# Editing a nanobody against an enoyl-CoA hydratase

The target is enoyl-CoA hydratase/2-(1,2-epoxy-1,2-dihydrophenyl)acetyl-CoA isomerase from Bacillales.

Target sequence: MRVTDTLKVNYDLIEGIAVITLNSVETLNALDSELIYELNQVLDKIENDSKVKIVLVTGKGKAFSAGGNVKRMGDRTTLETIEIMSHATRVITRITEMKKVFISAVNGYAMGAGFSLALACDIIVAQKNAKFGLSFINVGLVPDCGLLHFLPKIVGPWKAKELIFSGAVITAEEAFQYRIVNRLVEENEALSEGLEFAKKLAVEPLQAMTLVKTIIESSKNLDIKGTMQYETLAQSVLQQTTDHKEGLQAFKEKRSPIFTGR

Starting nanobody, numbered sequentially along the chain: QVQLQESGGGLVQAGGSLRLSCTTSGFIISEIILSWFRQAPGEEREFVGAIDGDDDSAYYADSVKGRFTISRDNAKNTFYLQMNSLKTEDTAVYYCAAYVIPLLAGGDTAYWGQGTQVTVSS

Backbone model:
């Protein structure tokens, strides 16, 4: 345990963009208890901060995140494992459910639960040298932190099983071809291109964007009728916003709208 | 059985240069990330830089960026740390460590060398 005040998760607010940087370079940003604790603390700061428009998550060093810590697995009881994993899974559920748009800027290796963390974000920007790993089978484990929820919905259950059973490490280009990665960028450009894209989203009508995220996530547990009821109510609320009124006025005047999130 | 052995340490004057080697055995070189660390007496181990076994892209700590260069020779299973413009605060035991990419699903496991002493005199 470190006795110094060393941060494993850095947080910066840049022009309305909350930039979360995983900063445990010597562990390849492993999702150990200390990093997960700090990440939950940063999410606490972000969740109700109206200055935060978009959230960007990235890593420092050669990895986005190498995932869970294998060295600690052999000396834990079942109950201890459940407790530790509950904190990691809470990060995932908070990212998927928070009324903020999350972008992962994948700067390198996203392995195991680190891949799950990238998938929990709404949009994935990856640089060409990034790699995505499903090597859980190599230690006799299943994918965790939501990967079995996310990956089959993206690539189909048969492709997901192939990748998982083989312990695949896929390239950023393959991940882009499989529609896992939304944007493929040049080496060393994940953070800069992710930030540029986040700034582009930050001028959009944020209330509408967060409702789109919320409805998409909720629709997984709804039928089409339930989804359309949610859309109708969301639309009725949005039509009362200042941003909707600005959008209409800008359209009539053939100019770009100026949205304020209200 | 896997092994890492550092060599090339020694005494050097400030402003000088030194090249460290890390010879690997038992690894599939294209499947590792090779990192350099250093530890000064009474200090915690500090990250210096890292390179993949299958490309030349390297990442460096801010304290050494521009002065240190990591390279590799896959035919010799050897990685190098070229240290230029050395300062007295670079005095440390330097270690190489290897992370095996297929095993990264499990976290922070690295194989370590025994270290080599670098002493920078003023």
């Amino acid at each position: 345990m470190r006795v110094t005040d060393t941060l494993k998760v850095n947080y910066d607010l840049i022009e309305g963009i909350a930039v979360i940087t995983l900063n445990s370079v010597e562990t390849l940003n492993a999702l150990d208890s200390e990093l997960i604790y700090e990440l939950n603390q940063v999410l606490d700061k972000i969740e109700n901060d109206s200055k935060v428009k978009i959230v960007l998550v990235t890593g420092k060093g050669k990895a986005f995140s190498a995932g869970g810590n294998v060295k600690r697995m052999g000396d834990r009881t079942t109950l201890e494992t459940i407790e530790i994993m509950s904190h990691a899974t809470r990060v995932i559920t908070r990212i998927t459910e928070m009324k903020k748009v999350f972008i992962s800027a994948v700067n390198g290796y996203a392995m195991g639960a680190g891949f799950s963390l990238a998938l929990a974000c709404d949009i994935i920007v990856a640089q060409k040298n990034a790699k995505f790993g499903l090597s859980f089978i190599n230690v006799g484990l299943v994918p965790d932190c939501g990967l079995l929820h996310f990956l089959p919905k993206i690539v189909g259950p048969w492709k997901a099983k192939e990748l998982i059973f083989s312990g695949a490490v896929i390239t950023a280009e393959e991940a882009f071809q499989y529609r896992i990665v939304n944007r493929l960028v040049e080496e060393n450009e994940a953070l800069s291109e992710g930030l540029e894209f986040a700034k582009k989203l930050a001028v959009e009508p944020l209330q509408a964007m967060t409702l789109v995220k919320t409805i998409i996530e909720s629709s997984k547990n709804l039928d089409i009728k339930g989804t359309m009821q949610y859309e109708t109510l969301a639309q009725s609320v949005l039509q009362q916003t200042t941003d909707h009124k600005e959008g209409l006025q800008a359209f009539k005047e053939k100019r770009s709208p100026i949205f304020t999130g209200r | 059985q896997v092994q890492l052995q550092e060599s090339g340490g020694g005494l050097v004057q400030a402003g000088g240069s030194l090249r460290l080697s890390c010879t690997t055995s038992g690894f599939i070189i294209s499947e590792i990330i090779l990192s350099w660390f250093r530890q000064a007496p009474g200090e915690e181990r500090e990250f210096v830089g890292a390179i993949d076994g299958d490309d030349d892209s390297a990442y460096y700590a801010d304290s050494v960026k521009g002065r240190f260069t990591i390279s590799r020779d896959n035919a010799k299973n050897t990685f190098y740390l070229q240290m230029n413009s050395l300062k007295t605060e670079d005095t440390a035991v330097y270690y190489c460590a290897a992370y095996v990419i297929p095993l990264l699903a499990g976290g922070d496991t690295a194989y370590w060398g025994q270290g080599t002493q670098v002493t920078v005199s003023s």

Every structure and every effect on binding described here comes from computation, and none has been measured.

## CDR2 and the middle of CDR3

What happens when the binder takes the edits Ser57 to Val and Ile101 to Pro?

Predicted binding is greatly reduced, and the starting design remains the incumbent. Binder Ser57 hydrogen-bonds to target Glu187 and, through its backbone, to Lys62, while binder Ile101 rests against target Tyr109. The variant cannot be placed reliably. Valine lacks a hydroxyl and proline restricts the backbone, so either edit could be responsible.

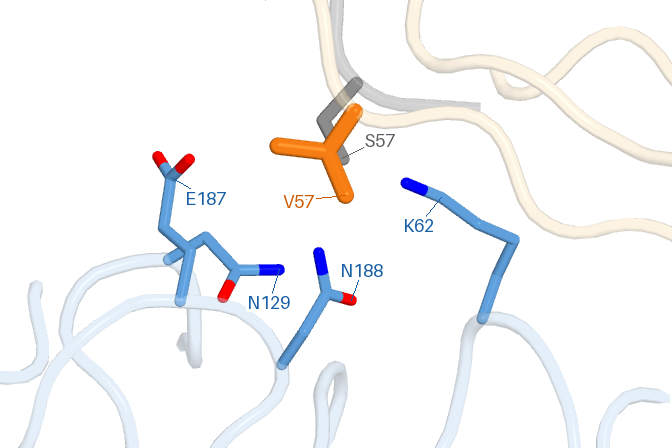
Ser57 to Val, with the old side chain gray, the new one orange, and target Lys62, Asn129, Glu187 and Asn188 blue. These views use one predicted model apiece and draw its polar contacts as dashes; a bond that most other predictions lack is treated as absent in the text.

How does the binder fare with Leu104 to Thr and Gly107 to Arg?

It is predicted to bind far more weakly, and both edits are dropped. Binder Leu104 lies against target Leu28 and Ala66, and binder Gly107 grazes target Ala30, Ala66 and Val70. No dependable complex emerges. Threonine offers less hydrophobic surface, and arginine may be too large for the glycine's place.

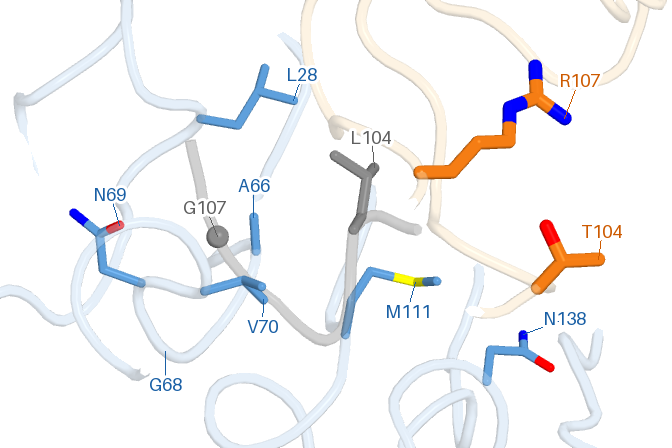
Leu104 to Thr and Gly107 to Arg, overlaid on the earlier pose near target Leu28, Ala66 and Val70.

What follows from Ala50 to Trp and Asp52 to Met in CDR2?

Computed binding goes down sharply, so the incumbent stays. Binder Ala50 touches target Lys62, and binder Asp52 forms a salt bridge with that lysine and a hydrogen bond with target Tyr109. The variant's placement is uncertain, but methionine cannot supply the charge, and tryptophan may crowd the lysine.

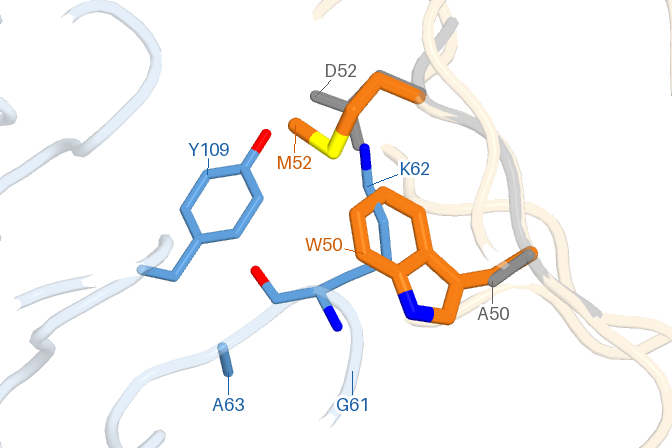
Ala50 to Trp and Asp52 to Met, superimposed on the earlier pose beside target Lys62 and Tyr109.

What does Gly106 to Phe do in CDR3?

Predicted binding is about unchanged, and the edit is not kept. The glycine only brushes the target. Phe106 makes a backbone hydrogen bond with target Val70 and packs against Val70, Met73, Ser135, Phe136 and Val139. Binder Leu104 and Ala105 also gain contacts. The contacts do not explain why this richer interface brings no benefit.

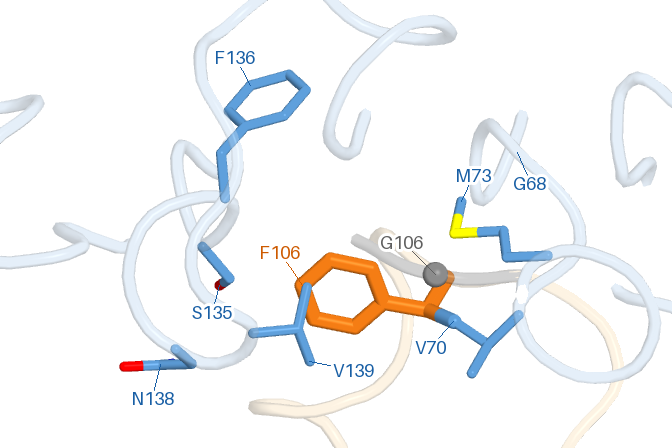
Gly106 to Phe among target Val70, Met73, Ser135, Phe136 and Val139.

What about the neighbouring edit, Ala105 to Val?

Computed binding stays roughly level, and the incumbent keeps its alanine. That residue lightly touches target Ala66, Gly68 and Val70. Valine reaches target Val70, Ser135 and Val139, and its backbone hydrogen-bonds to that of Gly68. Binder Phe47 and Tyr59 also pick up target Glu26 and Val25, respectively, yet these additions yield no clear gain.

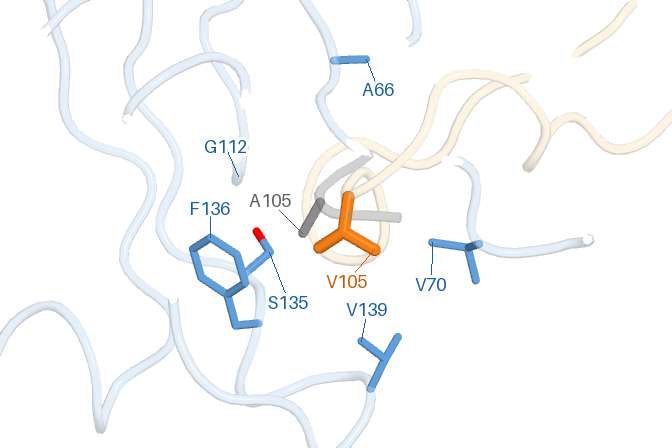
Ala105 to Val beside target Val70, Ser135, Phe136 and Val139.

How does the binder respond to Gly107 to Leu with Asp108 to Ala?

It becomes a much poorer predicted binder, and neither edit survives. Alanine cannot reproduce the hydrogen bond from binder Asp108 to target Asn69, while leucine adds bulk where glycine skims the target. Without a trustworthy model of the variant, lost bonding and crowding both remain possible causes.

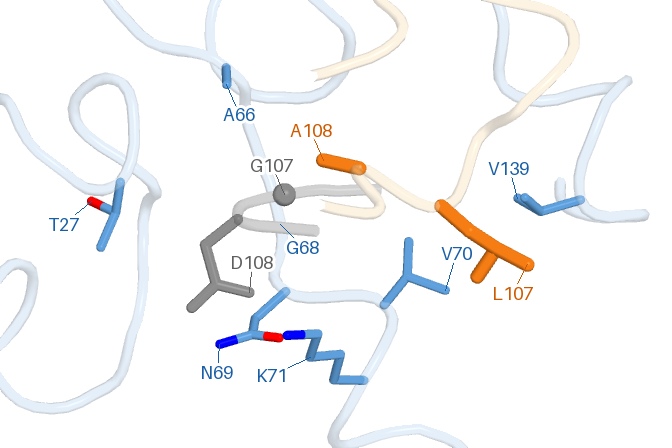
Gly107 to Leu and Asp108 to Ala, laid onto the earlier pose near target Gly68, Asn69, Val70 and Lys71.

What comes of Leu104 to Tyr and Ala110 to Glu in CDR3?

Predicted binding is reduced by a wide margin, leaving the incumbent in place. Binder Leu104 meets target Leu28 and Ala66, whereas binder Ala110 hardly reaches target Lys71. The variant finds no convincing position. Tyrosine's long, rigid side chain may fit the leucine's site badly, though the glutamate could also contribute.

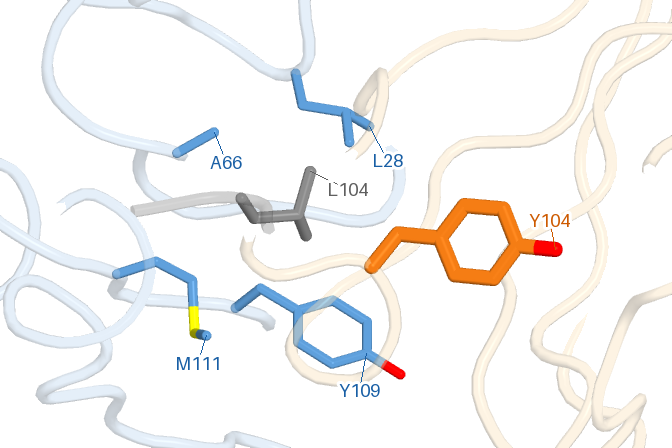
Leu104 to Tyr, overlaid on the earlier pose among target Leu28, Ala66, Tyr109 and Met111.

## Around target Glu187 and the Ala66 to Lys71 loop

What is the effect of the binder edits Asp55 to Ser and Thr109 to Leu?

Predicted binding is improved, and this variant becomes the incumbent. Binder Asp55 sits near the likewise negative target Glu187, and binder Thr109 leans on target Lys71. Neither replacement holds a steady contact, but binder Phe47 gains target Glu26 and binder Tyr59 gains target Val25. Relief of charge repulsion is a plausible cause, although the round does not separate the edits.

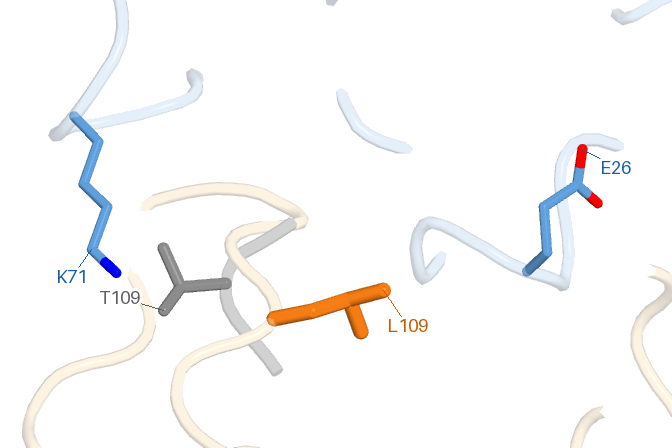
Thr109 to Leu with target Glu26 and Lys71.

What does Ala105 to Val do in a binder that now carries Ser55 and Leu109?

This time the design is predicted to bind more tightly, and Val105 joins the incumbent. As before, valine replaces glancing contacts with packing against target Val70, Ser135 and Val139 and a backbone hydrogen bond to Gly68. Now binder Asp108 also settles against target Asn69 and hydrogen-bonds to the backbone of Val70 and Lys71. This suggests that the valine's value depends on how the rest of the loop can sit.

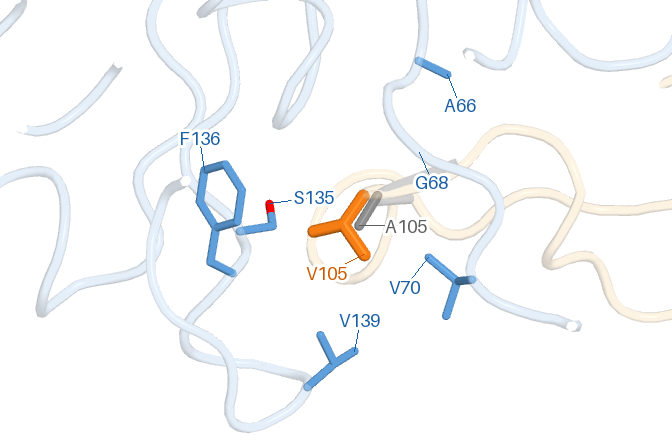
Ala105 to Val near target Gly68, Val70, Ser135 and Val139.

What happens with Ile33 to Trp in CDR1 and Asp108 to Phe in CDR3?

Computed binding goes down steeply, and both edits are discarded. Binder Ile33 packs against target Tyr109, and binder Asp108 bonds to the target backbone at Val70 and Lys71. No reliable arrangement is found for the variant. Phenylalanine cannot accept hydrogen bonds as a carboxylate does, and tryptophan may be too large beside the tyrosine.

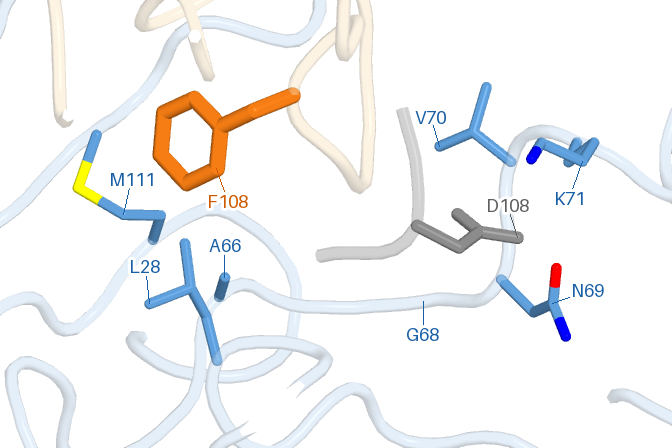
Asp108 to Phe, superimposed on the earlier pose by target Asn69, Val70 and Lys71.

How does the binder take Gly107 to Ile on its own?

It is predicted to bind more weakly, so glycine stays. Isoleucine trades the glycine's faint contacts for packing against target Val70 and Val139. Meanwhile, binder Asp108 loses its packing with target Asn69 and its bonds to the backbone of Val70 and Lys71. The new side chain appears to cost its neighbour more than it contributes.

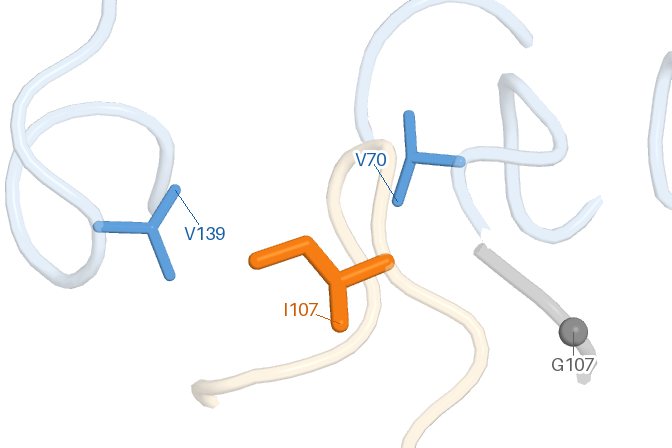
Gly107 to Ile near target Val70 and Val139, with the old binder laid onto the new pose.

And if the edit is Gly107 to Lys?

The result is a far poorer predicted binder, which is set aside. The glycine lies lightly along target Thr27, Leu28, Ala30 and Ala66 to Gly68, and the lysine variant has no credible placement. Arginine, leucine, isoleucine and lysine here all accompany losses, which points to a need for glycine's small size or backbone freedom.

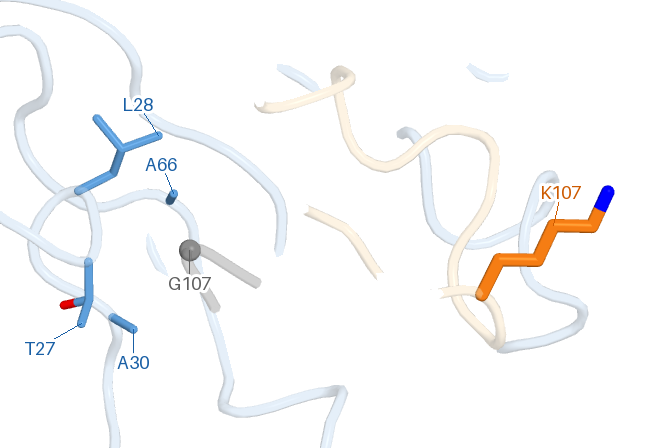
Gly107 to Lys, overlaid on the earlier pose beside target Thr27, Leu28, Ala30 and Ala66.

## The surface around target Val25, Lys62 and Met111

What does Tyr59 to Trp do in CDR2?

Predicted binding is reduced, and the incumbent keeps tyrosine. Both side chains lie against target Val25, Lys60, Gly61 and Lys62, so the contacts do not account for the difference.

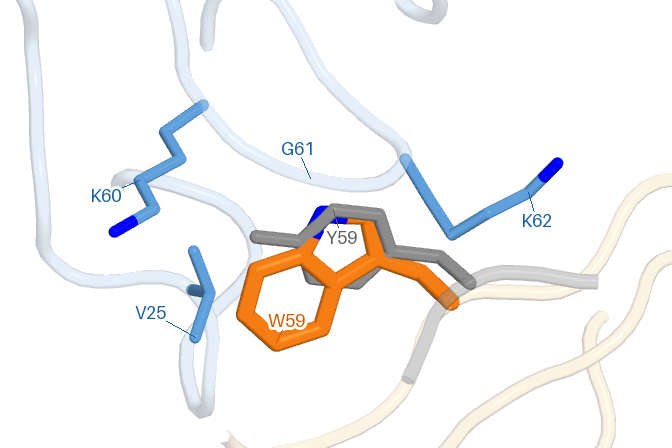
Tyr59 to Trp against target Val25, Lys60, Gly61 and Lys62.

How does Leu104 to Val affect the binder?

Computed binding goes down, and leucine is retained. Leucine spans target Leu28, Ala66 and Met111, but valine reaches only Met111. Binder Val105 also loses target Val139, and binder Asp108 loses its bonds to the target backbone. Given the earlier rounds with threonine and tyrosine, leucine's length and shape may help seat the whole loop.

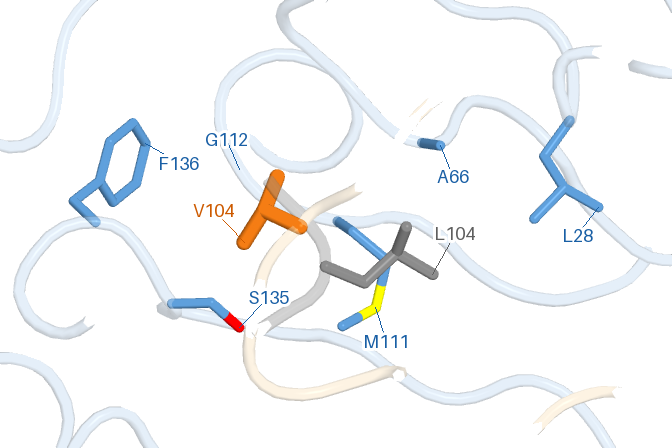
Leu104 to Val among target Leu28, Ala66 and Met111.

What results from pairing the binder edits Tyr59 to Phe and Tyr99 to Leu?

The pair makes a poorer predicted binder and is not carried forward. Phe59 keeps the same target partners. Leu99 still touches target Leu28 but lacks the tyrosine's hydrogen bond to the backbone of target Glu26. That missing bond is a likely cause, though an effect at binder position 59 cannot be excluded.

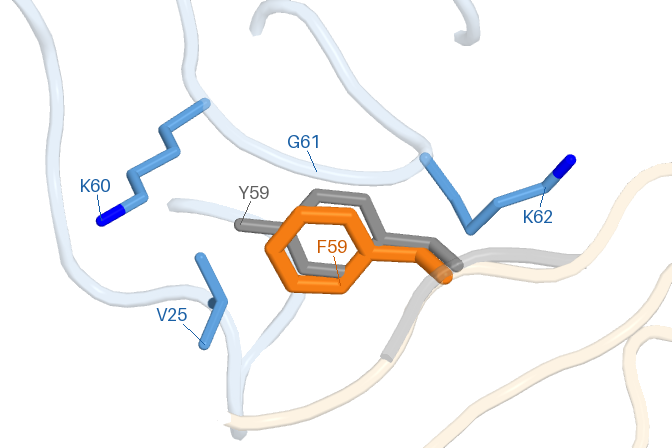
Tyr59 to Phe beside target Val25, Lys60, Gly61 and Lys62.

What if CDR3 takes Pro102 to Asp and Asp108 to Glu?

The variant is predicted to bind more weakly, and the incumbent stands. Binder position 102 keeps its backbone hydrogen bonds to target Ser135 and Asn138. Binder Glu108 bonds to target Asn69 instead of the backbone of Val70 and Lys71, and binder Leu104 loses target Ala66. Glutamate may be too long for the original geometry, or removing proline may loosen the loop.

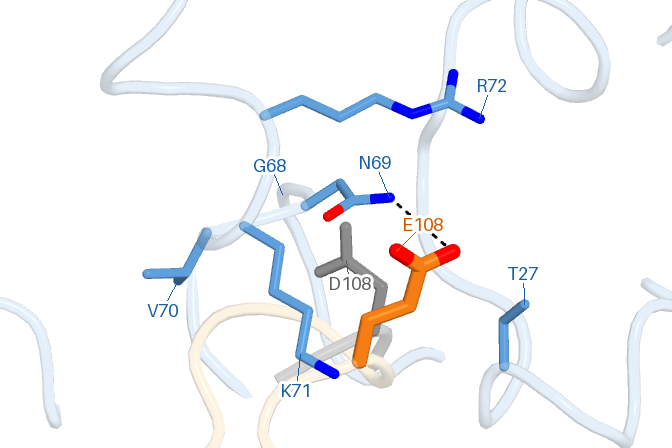
Asp108 to Glu with target Asn69, Val70 and Lys71.

How do Ile29 to Val in CDR1 and Ala50 to Val in CDR2 fare together?

Computed binding goes up, and both edits enter the incumbent. Binder position 29 has no steady target contact with either side chain. Val50 packs against target Lys62, which alanine only grazes in the preceding incumbent. Binder Gly107 gains a backbone hydrogen bond with target Gly68, binder Val105 exchanges target Val139 for Phe136, and binder Leu104 loses target Leu28. A snugger fit against the lysine's hydrocarbon chain may explain the gain, but neither edit is tested alone.

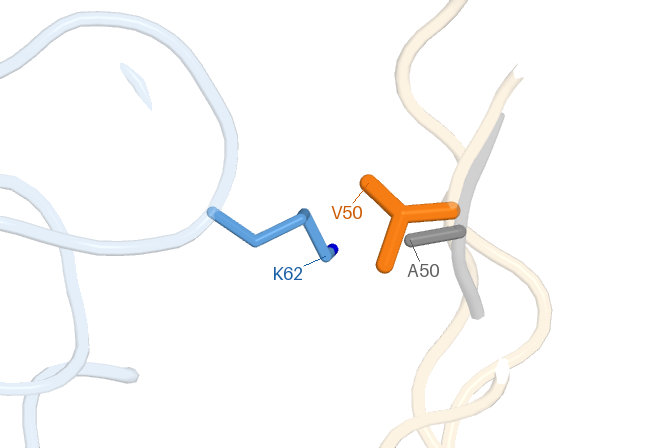
Ala50 to Val next to target Lys62.

## The whole interface

The best design carries Ile29 to Val, Ala50 to Val, Asp55 to Ser, Ala105 to Val and Thr109 to Leu. It is predicted to bind far more tightly than the starting nanobody, and its interface is modelled with confidence.

Its sequence is: QVQLQESGGGLVQAGGSLRLSCTTSGFIVSEIILSWFRQAPGEEREFVGVIDGDSDSAYYADSVKGRFTISRDNAKNTFYLQMNSLKTEDTAVYYCAAYVIPLLVGGDLAYWGQGTQVTVSS

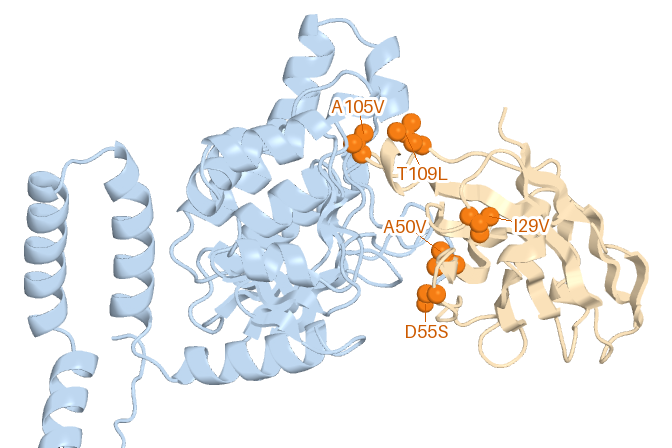
The final complex, with the target pale blue, the binder pale orange and the side chains that differ from the start as orange spheres.

In CDR3, the predictions favor a loop that follows the target backbone from Ala66 to Lys71. Binder Leu104 and Val105 supply moderately sized hydrophobic side chains, Gly106 and Gly107 make backbone hydrogen bonds, and Asp108 offers a short carboxylate to the backbone of target Val70 and Lys71. Binder Tyr99 adds a hydrogen bond to the backbone of target Glu26.

In CDR2, they favor surrounding target Lys62 with a small hydrophobic residue at binder position 50, aspartate at 52 and tyrosine at 59, while keeping 55 neutral near target Glu187. Binder Ile33 and Ile101 pack against target Tyr109. Several of these preferences rest on paired edits and remain tentative.

The predictions argue against bulky replacements for binder Gly107, shortening Leu104, enlarging Tyr59, and edits that give up the polar contacts of Asp52 or Asp108. They favor extra packing only in some settings, and not where it displaces the hydrogen bonds of binder Asp108.